Client: What is the target?

Consultant: It is a protein with an Activator of Hsp90 ATPase homologue 1/2-like C-terminal domain. The site spans a helix, neighbouring strands and acidic loops.

Client: The target sequence is: MTFDPTGSESQITLTRTIAAPVEDVFAAWTDPALLEQWQADEVETEPFEGGEYRYFMAGDAEDPTDLVVTGRYIEFVENERLVMSWVASVVGDDDGNAEDGEGQIFVLEIDFREVAGGGTSITIVERGLAHADAESRIFSIEAWSQAIEHLAELME

My starting nanobody, numbered sequentially, is: QVQLQESGGGLVQAGGSLRLSCAASGNISRSYVNGWYRQAPGKERELVAGILSDDSTHYADSVKGRFTISRDNAKNTVYLQMNSLKPEDTAVYYCAVFMVRGPSPNIRTDYWGQGTQVTVSS

Co-folded model of the target and the binder:
């Protein structure tokens, strides 16, 4: 009904039902070959609790900047739940600057539930201090909504 | 790459109305959020209104019920209808586009207009 004010961190929440079995939807979040179809251009994962992951997104004519997302699986419960830390950084190919390790840190919680009819309901909660700002929440809602639409197109 | 051109600012008496327009030029192939921001003298820039790709909207509490953001996709133009204007609405108003690169809110390409002055006299 309402969010628990004692647990109120700055966050966004999205829920989507995808017409695909839970094991297929879960694999789309952990399998590099699947992730490369909806999340990033190149993906490396160690798909287990404590494992690291890396996404690479190449620039284009609209935005020539290359981006890297890195993080770790904090919780990894097969077909049920993922908790992932993540930080996004700009890649500076020629500027001599290593990626900025001081980017905003987010924690992504994803719950997977089987629903009637053989589909999967996913609930995504993204937590981070930046989400105290409405601008950050609005942008992340747009970004995740587009990403989840691509996931649904891939799975269905 | 994307250029934003604002229009519609000016001087208006309290209680009056203005409509701001923001025309975008260039190719925008990605999903994006349009926003209107304002900055009054001595204050930080603040988000006034935003419109997402599904046409859902967000407003600052100080303008709810008085301002309306809307979009005309055929003209690549976003509008801010400002009604019941108050002297405290006096500011430079900026149009912004935030292009989506991925799910991270910290990694995006921001495009800003030059700003248009709105002055509300008592």

Consultant: All structures and outcomes here are computed rather than measured, with each effect coming from a comparison of predicted interfaces. Each round is judged against the working design, the best so far.

Client: Would you tag Pro103Gly, in the binder's CDR3, as better, worse or a tie?

Consultant: Worse, by prediction. Proline packs against the target's Trp86 and Trp144. Glycine trades that for a backbone hydrogen bond to target Gln39, the pose shifts, and binder Ser29 loses its bonds to target Glu62. In this loop, the new bond apparently cannot repay those losses.

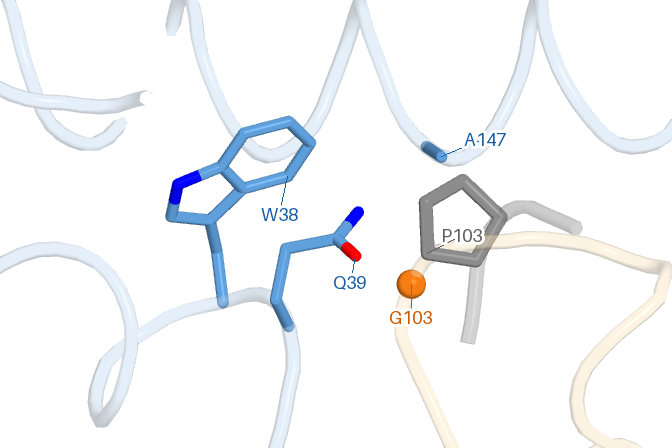
Pro103Gly near target Trp38, Gln39 and Ala147, with the old binder laid onto the new pose (old side chain gray, new orange, target blue). Throughout, dashed lines are the polar contacts of just the one model drawn; the text goes by what most predictions agree on, which may be fewer bonds.

Client: How does Val33Ala/Ser53Pro/Phe98Tyr/Gly102Asp alter recognition of the target?

Consultant: Predicted recognition worsens greatly, and no reliable pose emerges. Originally, binder Val33 and Phe98 rest on target Phe139, while Ser53 hydrogen-bonds to target Glu142 and Gln146. Proline cannot donate such bonds and alanine covers less surface, though the blame cannot be divided.

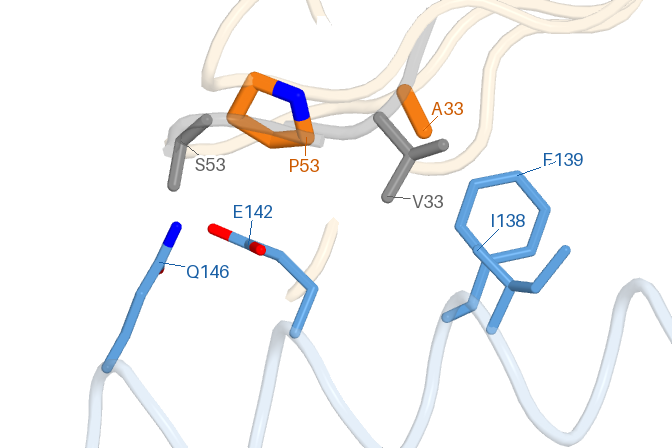
Val33Ala and Ser53Pro beside target Ile138, Phe139, Glu142 and Gln146.

Client: Would ordering Pro103Asn/Pro105Leu/Asn106Thr give me a better binder?

Consultant: No, an equivalent one is predicted, so the working design stays. Asn103 keeps contact with target Trp144 and bonds to Gln39, but leaves Trp86. Leu105 keeps target Phe106 and picks up Gln104, while Thr106 gives up both. These CDR3 gains and losses seem to cancel.

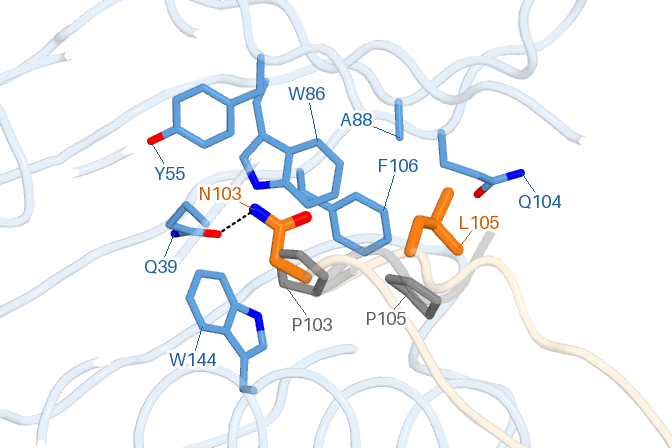
Pro105Leu and Pro103Asn among target Gln39, Trp86, Gln104, Phe106 and Trp144.

Client: Suppose Ser29Tyr/Val33Asn/Ser104Ile were introduced. What would happen to binding?

Consultant: It is expected to weaken severely, with no dependable placement on the target. Binder Ser29 normally bonds to target Glu62, and Ser104 lies against target Trp86. Polar asparagine may suit Val33's largely hydrophobic patch poorly, but any of the three could be responsible.

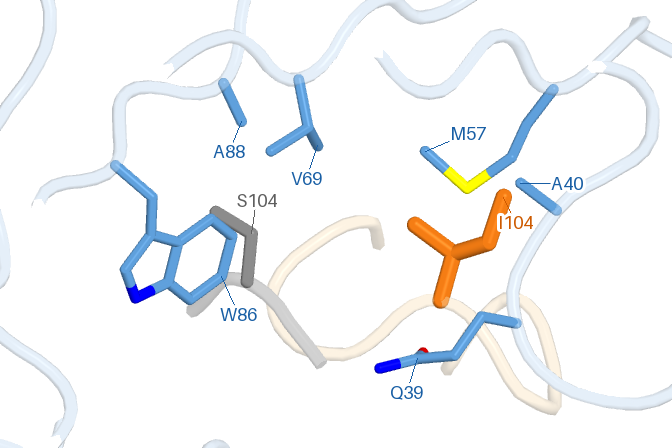
Ser104Ile laid onto the earlier design's pose, near target Met57, Val69, Trp86 and Ala88.

Client: Is Ser31Asn better, worse or a tie?

Consultant: Worse, in the prediction. This CDR1 position still packs on target Gln146 and even adds a backbone hydrogen bond there. However, binder Ser29 lets go of target Glu62, and Pro105 of target Phe106. A local gain seems to be outweighed by disturbances elsewhere.

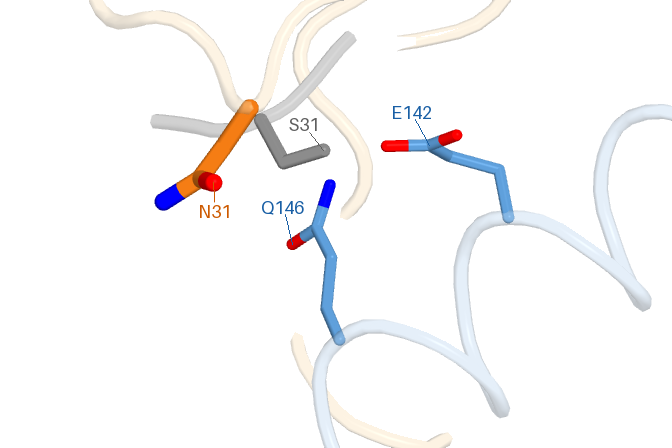
Ser31Asn beside target Glu142 and Gln146.

Client: What does Arg30His/Val100Tyr/Thr109Lys do to recognition?

Consultant: Modelled recognition deteriorates sharply, leaving no trustworthy pose. In the working design, Arg30 forms salt bridges with target Asp60 and Glu62, Thr109 bonds to target Asp63, and Val100 sits on target Ala143. Mostly neutral histidine may forfeit the charge pairing, and tyrosine may crowd the helix.

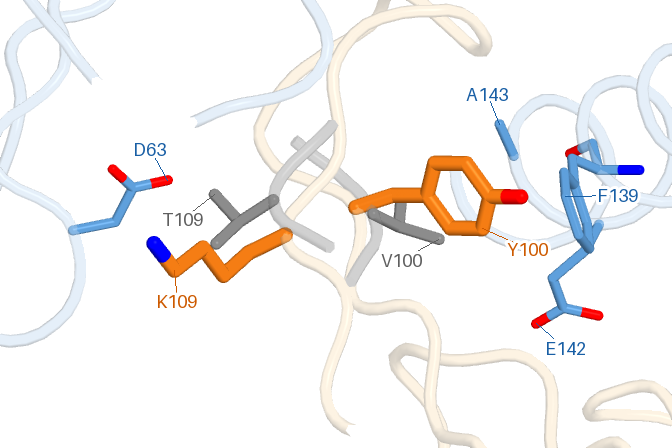
Val100Tyr and Thr109Lys near target Asp63, Phe139, Glu142 and Ala143.

Client: Would Asn27Phe/Tyr32Ile/Val33Tyr be a better binder to order?

Consultant: No, it is predicted to be worse. CDR1 positions 27 and 32 contribute little contact before or after. Val33 covers target Ile138, Phe139 and Glu142, whereas tyrosine keeps only Phe139, and binder Ser53 loses its backbone bond to Glu142. The ring may be too bulky to sit closely.

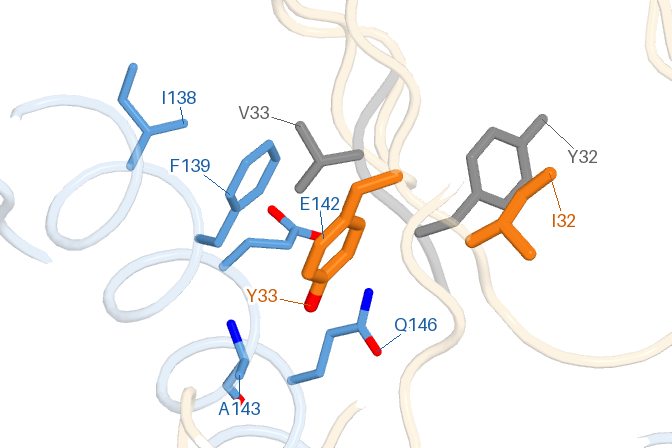
Val33Tyr and Tyr32Ile facing target Ile138, Phe139, Glu142 and Gln146.

Client: If Val33Leu/Ser53Ala/Arg101Pro went in, how would binding respond?

Consultant: It is predicted to weaken drastically, and no convincing complex forms. Binder Arg101 ordinarily pairs with target Asp63 and bonds to the backbone of Ala58 and Thr65, which proline cannot reproduce. Alanine also removes Ser53's hydroxyl and leucine enlarges position 33, so several causes are plausible.

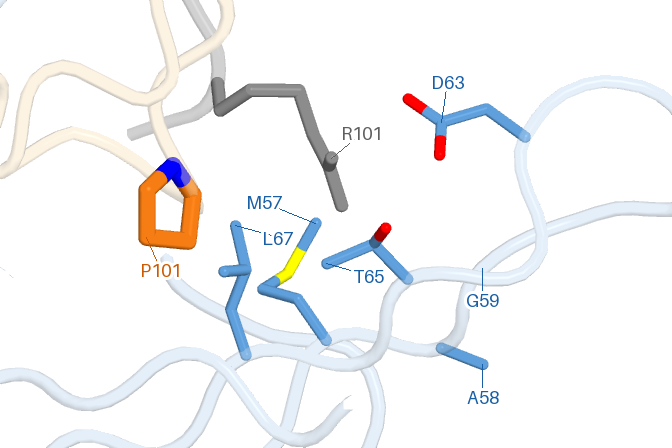
Arg101Pro near target Ala58, Asp63, Thr65 and Leu67.

Client: How would you tag Tyr32Asn/Gly102Pro/Pro105Gly?

Consultant: Better, by prediction, and it becomes the working design. Gly102 only grazes target Ala143, but proline packs on Ala143, Gln146 and Ala147. Gly105 surrenders proline's packing on target Phe106, and position 32 stays peripheral. Moving the rigid residue may fit CDR3 to the helix, though no substitution is tested alone.

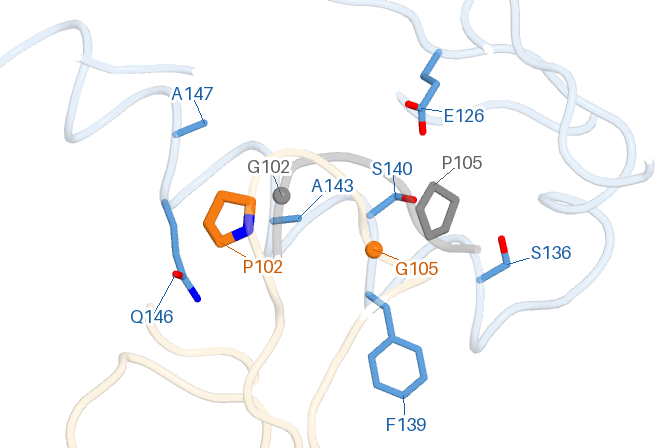
Pro105Gly and Gly102Pro along target Phe139, Ser140, Ala143, Gln146 and Ala147.

Client: How does recognition change with Asn27Gly/Val100Ala/Ser104Arg/Gly105Pro?

Consultant: Predicted recognition worsens. Arg104 reaches target Met57 and Leu67, Pro105 regains target Phe106, and position 27 remains marginal. But Ala100 loses valine's packing on target Phe139, Glu142 and Ala143. That thinner cover of the helix may outweigh the additions.

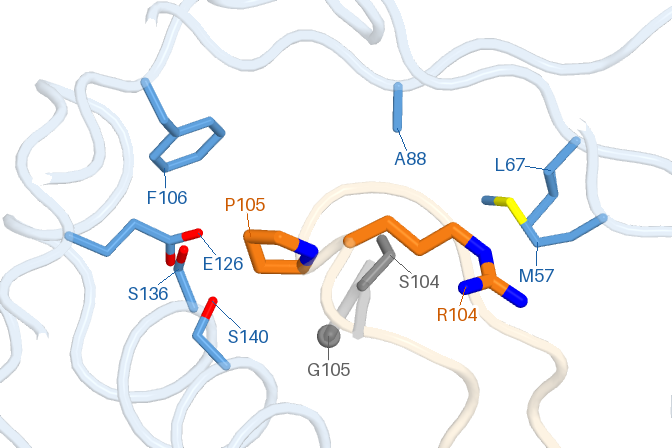
Gly105Pro and Ser104Arg near target Met57, Leu67, Phe106 and Ser140.

Client: Would ordering Arg30Phe/Ser31Met/Asn32Val/Leu52Val improve on what I have?

Consultant: No, a worse binder is expected. Met31 gains contact with target Gln146 and Val32 remains peripheral, but Phe30 loses arginine's salt bridges. In CDR2, Leu52 packs on target Ile138, Ile141 and Glu142, a surface the shorter valine scarcely reaches. Both charge and reach may matter.

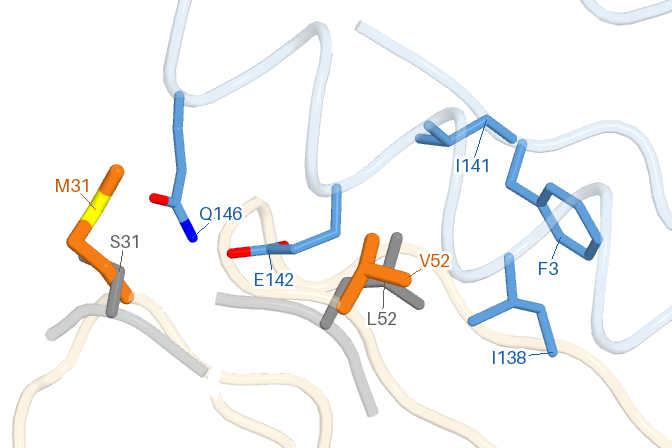
Leu52Val and Ser31Met beside target Ile138, Ile141, Glu142 and Gln146.

Client: Suppose Pro103Gly were introduced into the current working design. What then?

Consultant: Predicted binding improves, and the substitution is carried forward. Proline's packing on target Gln39, Trp86 and Trp144 gives way to hydrogen bonds from the binder backbone to Trp86, Trp144 and Ala143. The same substitution hurt in the first round. With Pro102 and Gly105 now nearby, glycine's flexibility may let the backbone settle against the target.

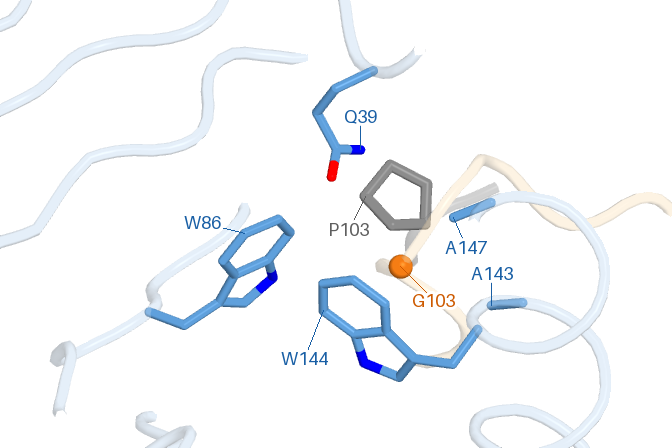
Pro103Gly among target Gln39, Trp86, Ala143 and Trp144.

Client: Better, worse or a tie for Ser31His/Asn34Thr/Ser104Val/Ile107Val?

Consultant: Better, as modelled, so all four join the working design. Val104 exchanges serine's bond to target Trp86 for packing on Met57, Leu67 and Ala88, a hydrophobic surface that suits it. Val107 covers less than isoleucine, His31 keeps packing on target Gln146 but drops serine's hydrogen bonds, and position 34 makes no steady contact. The new packing may drive the gain, but it is not isolated.

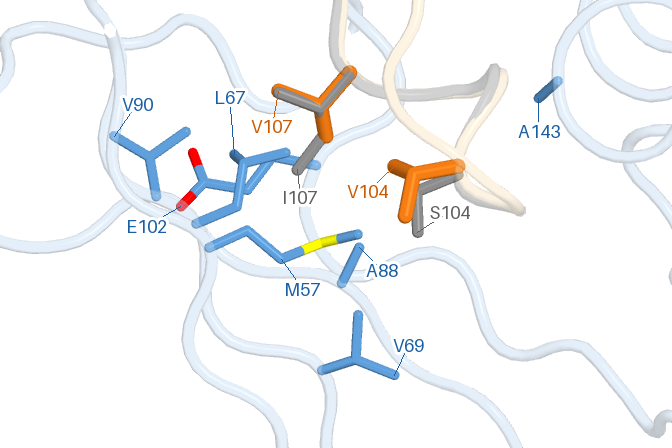
Ile107Val and Ser104Val against target Met57, Leu67, Ala88 and Val90.

Client: How does Leu52Phe/Phe98Leu/Gly105Pro/Asn106Tyr affect recognition?

Consultant: Computed recognition becomes much worse. Phe52 and Leu98 retain their predecessors' contacts, and Pro105 packs on target Trp86 and Ser140. Tyr106, though, loses asparagine's bond to the backbone of target Gly101, and binder Val100 loses its bond to target Gln146. Proline may strain the loop, but the contacts do not fully explain so large a drop.

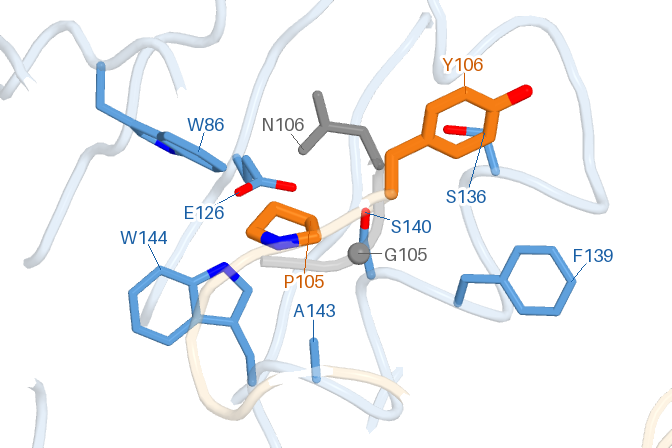
Asn106Tyr and Gly105Pro near target Trp86, Phe139, Ser140 and Trp144.

Client: Would Ile28Pro/Val100Leu/Arg101Lys/Thr109Leu give me a better binder?

Consultant: No, a far worse one is predicted. Lys101 keeps the salt bridge to target Asp63 but loses arginine's bonds to the backbone of Met57, Ala58, Asp63 and Thr65. Leu109 loses threonine's bond to Asp63, and Leu100 no longer bonds to target Gln146, while position 28 stays off the interface. Charge alone apparently cannot replace that network.

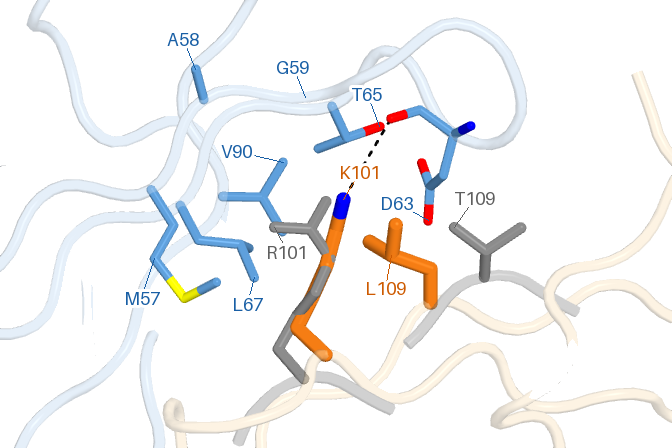
Arg101Lys and Thr109Leu near target Met57, Ala58, Asp63 and Thr65.

Client: Which design comes out best overall?

Consultant: The one combining Ser31His/Tyr32Asn/Asn34Thr/Gly102Pro/Pro103Gly/Ser104Val/Pro105Gly/Ile107Val. It is predicted to bind far better than the start, with a confidently modelled interface.

Its sequence is: QVQLQESGGGLVQAGGSLRLSCAASGNISRHNVTGWYRQAPGKERELVAGILSDDSTHYADSVKGRFTISRDNAKNTVYLQMNSLKPEDTAVYYCAVFMVRPGVGNVRTDYWGQGTQVTVSS

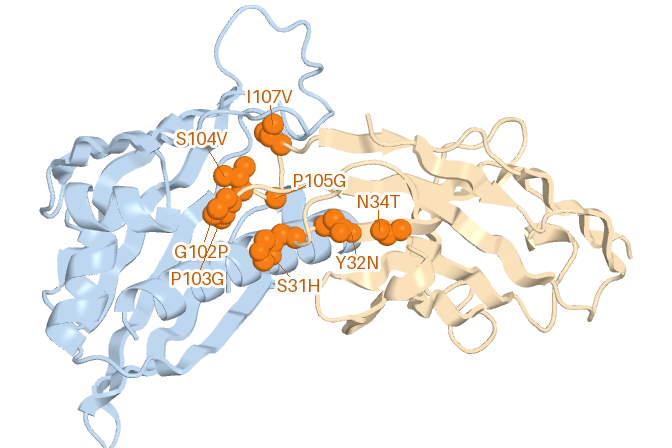
The final complex, with the target pale blue, the binder pale orange and the changed side chains as orange spheres.

Client: So what does this target want from a binder?

Consultant: The predictions favor close, mostly hydrophobic cover of the target helix from Ile138 to Ala147, supplied by binder Val33, Leu52, Phe98, Val100 and Pro102. Polar partners complete it: binder Ser53 for target Glu142, and framework Tyr37 for target Glu135. The acidic loop around target Asp63 appears to want hydrogen-bond donors, particularly Arg101's branched guanidinium group and Thr109's hydroxyl.

In CDR3, they favor proline at 102 with glycines at 103 and 105, a compact hydrophobic side chain at 104 facing target Met57, Leu67 and Ala88, and asparagine at 106 to bond with the target backbone.

They argue against replacing Val33, Val100 or Arg101, shortening Leu52, or restoring proline at 105, although that evidence comes from combined substitutions. Avoid judging glycine at 103 apart from its surroundings, since it is predicted to help only in the reshaped loop.